Student: A tryptophan on a helix marks this site on the universal stress protein from Actinomycetes. The target sequence is: MTVAVAYDAKPEGRAAVEAALEWAGLHETSVVVLHVEETGRAGTAGVAATPAAVRAVETQIETIAASRLGQPAPTWSVVSSTAAGDVASILLQLAAKSGAELLVVGSRRRSEIGKFFLGRVAQRVLLDSPVPVLVVKTE

The starting minibinder is: RRRRYVPIRRVRVELPGRPRTLFIVESKPDRGESDEELIDFARDIVRQLLENGLLPAGEKYRLVVEDVFVR

The two are predicted to dock like this:
């Protein structure tokens, strides 16, 4: 069984990966990290990212996984693709291709009163996902 | 008493017109969140979808609170 997670370098993306790794450890599953590179050219949308771009994301995920003290990391991998403006559509395509049965997305804490807000891309992904979406809090 | 599994609390949000759960939220095993906090989080997500016109006004939905056990 595989869990997918939508990742960017923002705090909510990092929190999503942390939660996906924890969830996968508890449920004995693997993780696929979905990353989308935005481009300025529509003709390059949906094309697999370069190996260098994938390695950059892998390095970021390695750092997140290492920060989880005392917990062995589950198996994880990164897939990255390009988008010209419609990040949600590309994320959904990647999730579908991964065969994952769960998709993890992050949310942001807005204030000290405990309110959390879901970004517009995540809202679109939540509604259109072919699989259940786990929404996680940012610490 | 013997240590048993720590339950994960889950709130599942369901729409009656869809074949699957819309989304779930969970409390992490070591954070001690209350059911009310988790329910409020789920409701805030639904409220945002309604406010942004991503769910139609009057869309019926259900929150199901459950335990998930892990080993």

How do they meet?

Tutor: The binder's second strand pairs with target Val133 and Val135 and reaches that tryptophan, Trp23, while its helix lies against the target's Phe116 loop. All structures and outcomes here are computed, with no measured affinities behind them. Substitutions are always in the binder, and each mutant is compared with the parent, the best design so far.

Student: Gln48 hydrogen-bonds to the backbone of target Phe116 and Leu118. What about Gln48 to Ile, with Arg20 to Tyr, Leu22 to Ile and Glu26 to Gln?

Tutor: The mutant is predicted to bind far worse and has no reliable placement. Isoleucine's side chain cannot hydrogen-bond, which may contribute.

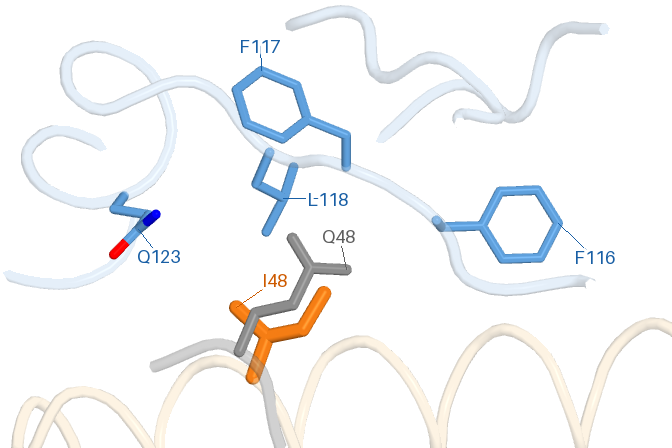
Gln48 to Ile beside target Phe116 and Leu118, with the old side chain gray, the new orange and target residues blue. Here and below, any dashes link polar atoms that lie close in one sampled model; the text counts only contacts that most of the models share.

Student: Leu22 rests against target Leu126 and Leu127. What follows Leu22 to Ile, Ile8 to Met, Leu55 to Ile and Val70 to Thr?

Tutor: The modelled interaction gets much weaker. Met8 reaches target Trp23 and Thr70 hydrogen-bonds to target His27, but the binder shifts and Ile22 leaves both leucines.

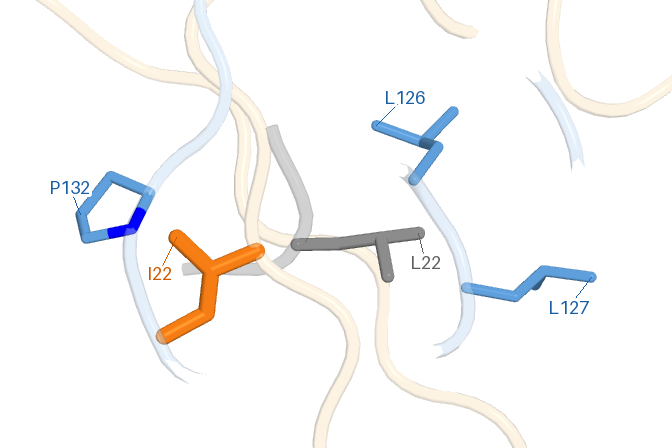
Leu22 to Ile near target Leu126, Leu127 and Pro132.

Student: And Leu22 to Ile with only Pro29 to Ser, where proline grazes target Glu22?

Tutor: It is far inferior by the score. Ile22 pairs with target Val133's backbone but again leaves the leucines. Its branching may fit poorly, though Ser29 could also matter.

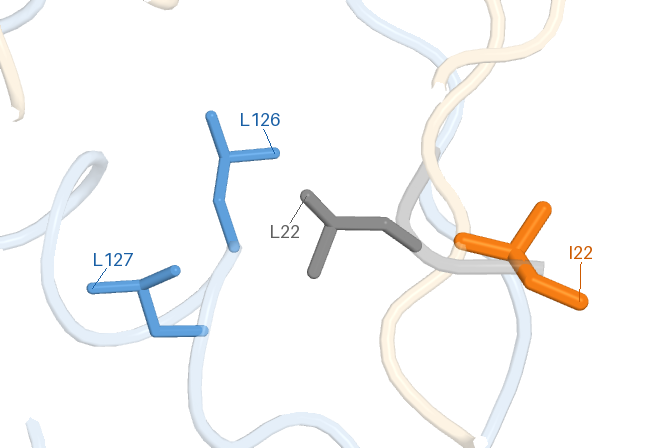
Leu22 to Ile near target Leu126 and Leu127.

Student: Lys28 touches target Glu22, and Asp44 skims target Lys115. What do Lys28 to Glu and Asp44 to Glu do?

Tutor: The predicted effect is negative. Glu44 remains marginal, and Glu28 loses contact, plausibly repelled by the target's glutamate.

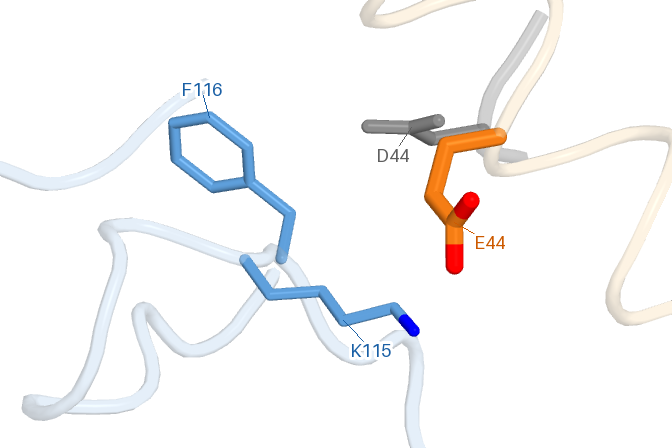
Asp44 to Glu beside target Lys115 and Phe116.

Student: The helix's Phe41 nestles among target Ser107, Phe116 and Val135 through Lys137. What of Phe41 to Asp, Glu26 to Ala, Arg18 to Met and Leu22 to Ile?

Tutor: They are predicted to destabilize the complex greatly. Asp41 forms a salt bridge with target Lys137, but the binder moves. A charge pair probably cannot replace the ring's packing.

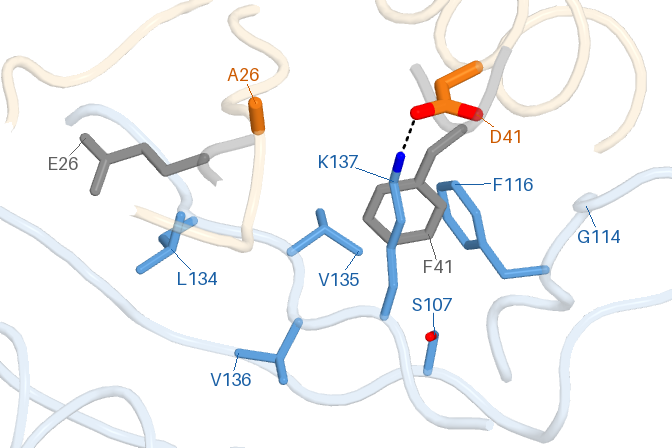
Phe41 to Asp and Glu26 to Ala near target Phe116, Leu134 and Lys137.

Student: Ile24 pairs with the target strand, and Asn52 hydrogen-bonds to target Gln123. How about Ile24 to Leu and Asn52 to Asp?

Tutor: This mutant is predicted to bind better and becomes the parent. Both positions keep their contacts, while binder Arg18 gains a salt bridge to target Asp128. Neither substitution can be credited alone.

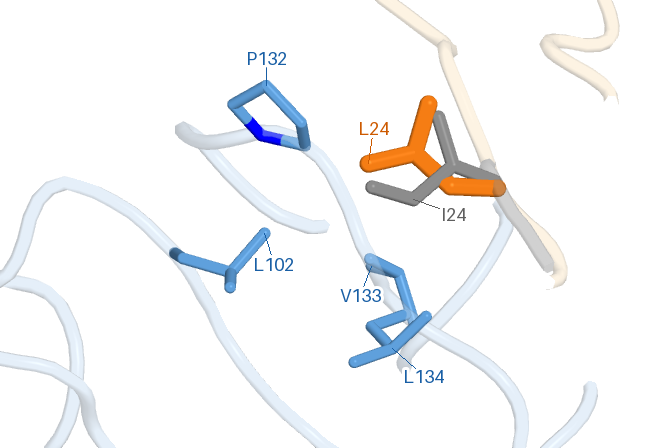
Ile24 to Leu beside target Val133 and Leu134.

Student: Ile45 touches target Leu118. What comes of Ile45 to Leu, Phe41 to Tyr, Arg18 to Tyr and Val6 to Ala?

Tutor: The predicted effect is strongly negative. Tyr41 hydrogen-bonds to target Ser107 but leaves target Val135 and Val136, and Tyr18 disengages. Either loss could matter.

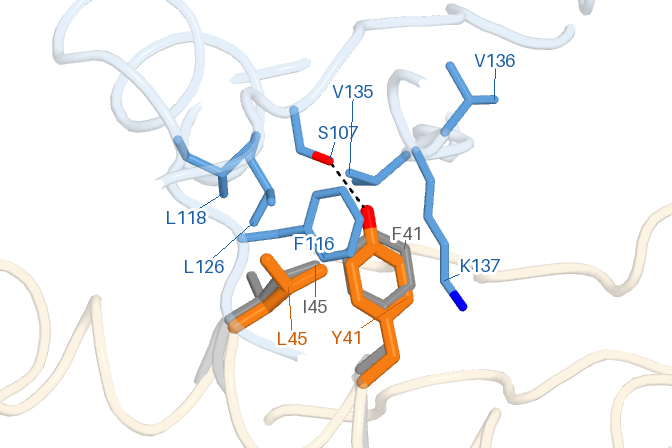
Phe41 to Tyr and Ile45 to Leu near target Ser107, Leu118 and Val135.

Student: Phe23 covers target Leu126, Val133 and Val135. What about Phe23 to Tyr, Asp44 to Ser, Asp52 to Asn and Leu54 to Ile?

Tutor: By the score, that is much inferior. Tyr23 only brushes the patch, perhaps because its hydroxyl suits nonpolar surroundings poorly.

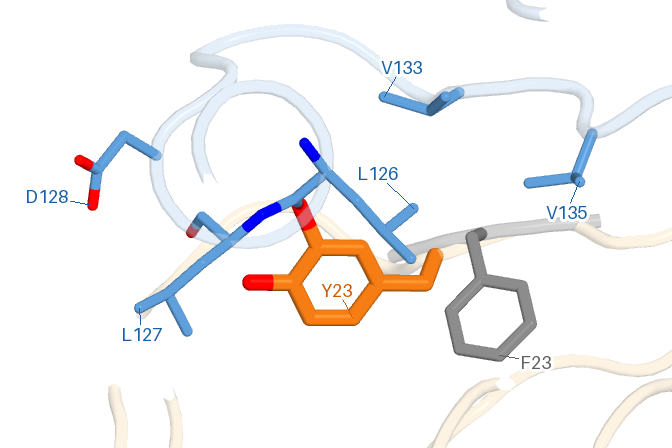
Phe23 to Tyr near target Leu126, Val133 and Val135.

Student: Leu22 and Leu24 line the target strand, and Glu33 pairs with target Lys137. Suppose Leu22 to Phe, Leu24 to Thr, Pro29 to Ile and Glu33 to Gly?

Tutor: Predicted binding is far worse. Thr24 stays paired, but Phe22 loses its backbone bond and Gly33 the salt bridge, which may loosen the interface.

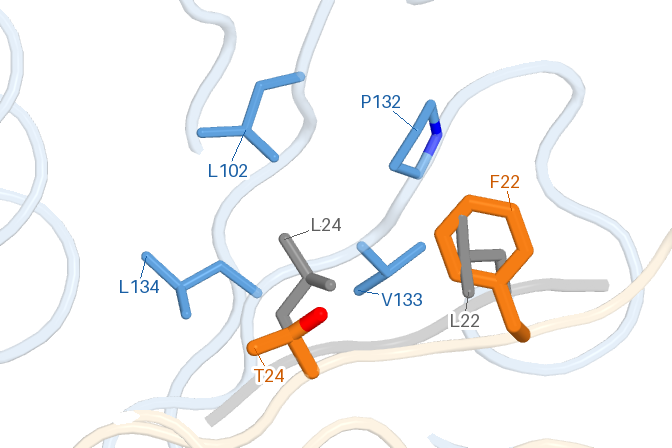
Leu24 to Thr and Leu22 to Phe beside target Pro132 and Leu134.

Student: Glu26 hydrogen-bonds to target Trp23. What happens with Glu26 to Met and Ile45 to Lys?

Tutor: The modelled interaction weakens sharply, and no dependable arrangement emerges. Likely liabilities are removing the carboxylate and putting a charge beside target Leu118.

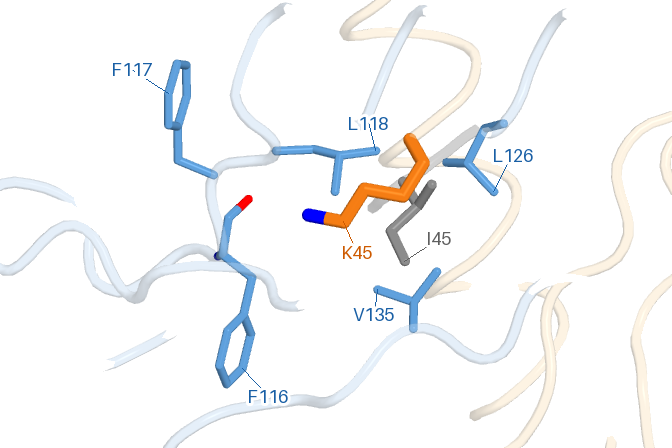
Ile45 to Lys near target Phe116, Leu118 and Val135.

Student: Gln48 holds the target loop, and Phe23 the patch around target Leu126. How do Gln48 to Asn, Phe23 to Leu, Arg18 to His and Val6 to Ile fare?

Tutor: They are predicted to stabilize the complex, and all carry forward. Asn48 hydrogen-bonds to target Leu118 and Gln123, while binder Asp44 takes over the bond to target Phe116. Leu23 still meets target Leu126 and Val135. The shorter amide may seat the helix better, though its effect is not isolated.

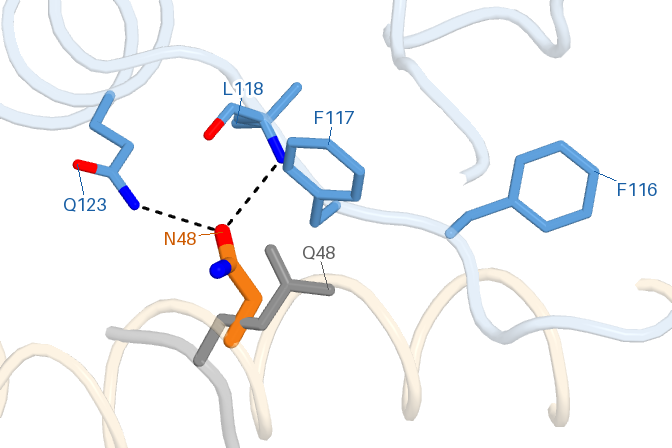
Gln48 to Asn near target Phe116, Leu118 and Gln123.

Student: Pro29 now touches target Glu22 and Leu26. What about Pro29 to Glu with Glu26 to Arg?

Tutor: The predicted effect is large and negative. Arg26 lacks the bond to target Trp23, and Glu29 approaches target Glu22, suggesting repulsion.

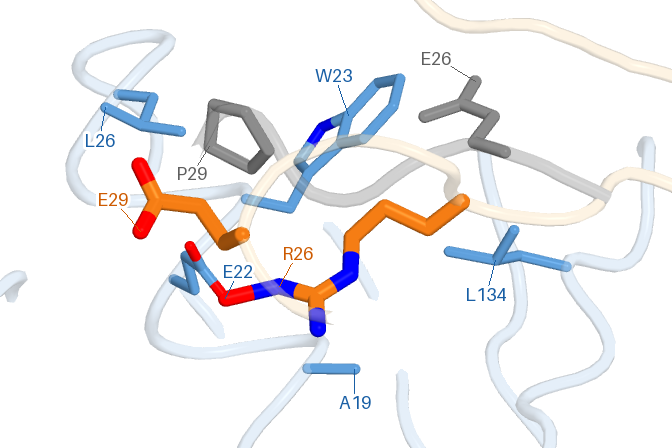
Glu26 to Arg and Pro29 to Glu near target Glu22 and Trp23.

Student: His18 and Thr21 hydrogen-bond to target Leu127's backbone. What follows His18 to Gly, Thr21 to Trp, Arg10 to Tyr and Leu55 to Val?

Tutor: This mutant is expected to bind much worse. Trp21 lies against target Leu126 and Leu127, but apparently cannot make up for both hydrogen bonds vanishing.

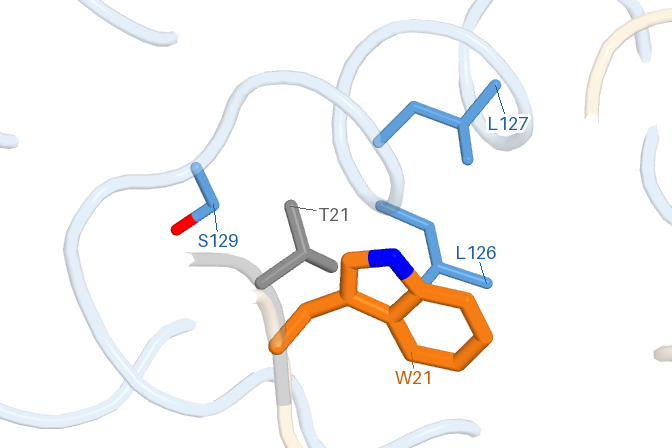
Thr21 to Trp beside target Leu126 and Leu127.

Student: Phe41 and Asp44 both contact target Phe116. What of Phe41 to Met, Asp44 to Met, Arg20 to Asn and Asp52 to Thr?

Tutor: The mutant is far inferior by the score. Its placement is too uncertain to read contacts, but losing the ring and polar anchors together could unseat the helix.

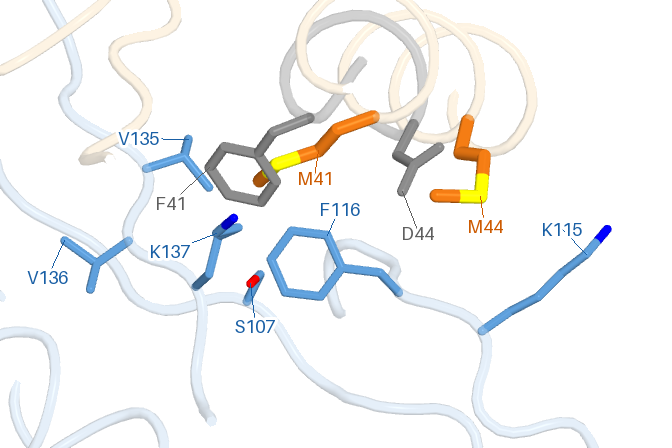
Phe41 to Met and Asp44 to Met near target Lys115 and Phe116.

Student: Leu49 and Asp52 meet target Gln123. How about Leu49 to Tyr, Asp52 to Glu, Leu22 to Lys and Val70 to Thr?

Tutor: The modelled interaction gets far weaker. Yet Tyr49 touches more of the target, and Glu52 trades its hydrogen bond for a salt bridge with target Arg120. The contacts don't readily explain this.

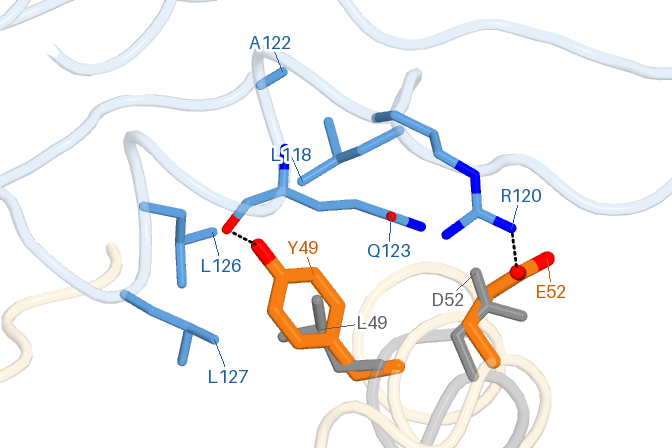
Leu49 to Tyr and Asp52 to Glu near target Arg120 and Gln123.

Student: Leu23 contacts target Leu126, and Asn48 links the target's loop and helix. What do Leu23 to Thr and Asn48 to Ala do?

Tutor: They are predicted to destabilize the complex severely. The binder slides, Thr23 pairs with target Val133, and Ala48 loses the hydrogen bonds. The larger side chains probably hold the alignment.

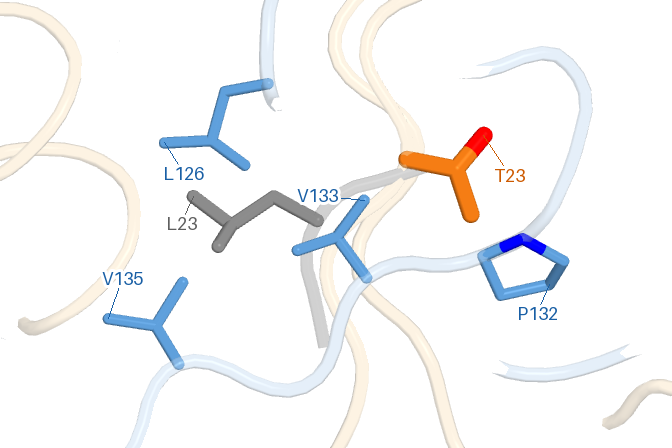
Leu23 to Thr near target Leu126 and Val133.

Student: Leu24 lies along target Pro132 through Leu134, and Leu54 against target Gln123 and Leu127. What about Leu24 to Glu and Leu54 to Tyr?

Tutor: Binding is predicted to be much worse. Tyr54 keeps its partners, while Glu24 stays paired but loses some packing. Charge probably suits this nonpolar stretch poorly.

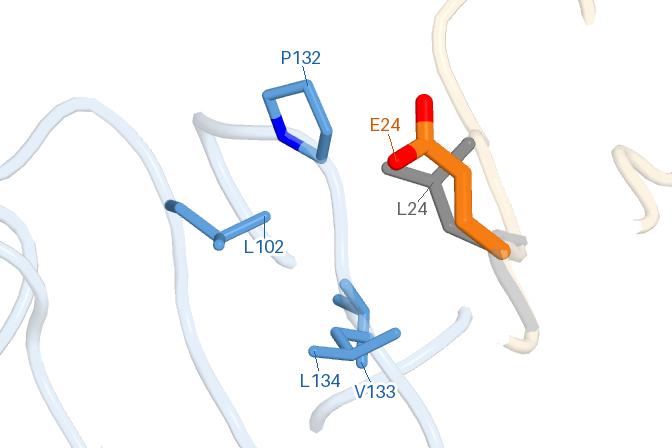
Leu24 to Glu near target Pro132 and Leu134.

Student: Lys28 now just grazes target Glu22. What comes of Lys28 to Arg, Leu54 to Phe, Leu22 to Val and Gly17 to Ser?

Tutor: The mutant is superior by the score and becomes the parent. Val22 and Phe54 preserve their contacts, while binder Arg28 and Arg31 form salt bridges with target Glu22. Charge pairing plausibly helps, though the substitutions come together.

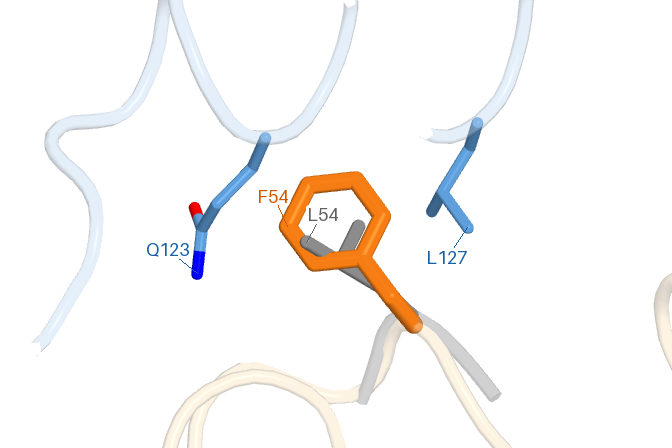
Leu54 to Phe beside target Gln123 and Leu127.

Student: Which design is best overall?

Tutor: That one, which is predicted to bind far better than the start: RRRRYIPIRRVRVELPSHPRTVLLVESRPDRGESDEELIDFARDIVRNLLEDGFLPAGEKYRLVVEDVFVR

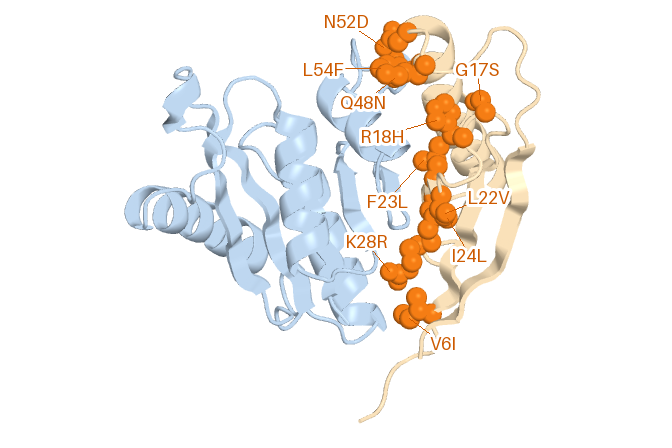
The final complex, target pale blue and binder pale orange, with side chains changed from the start as orange spheres.

Student: So what does this target want?

Tutor: The predictions favor a strand paired with target Val133 and Val135, carrying nonpolar side chains at binder positions 22 to 24 and Glu26 for target Trp23. On the binder's helix, they favor aromatic Phe41, aliphatic Ile45 and Leu49, and short polar residues at 44, 48 and 52 for the target's loop backbone and Gln123. In the binder's loops, they favor Thr21 and nonpolar Phe54 beside target Leu127, and positive charge facing target Glu22.

Since every mutant combines substitutions, these preferences remain inferences. The predictions disfavor acids near target Glu22, charges at binder positions 24, 41 and 45, and hydroxyls at 23.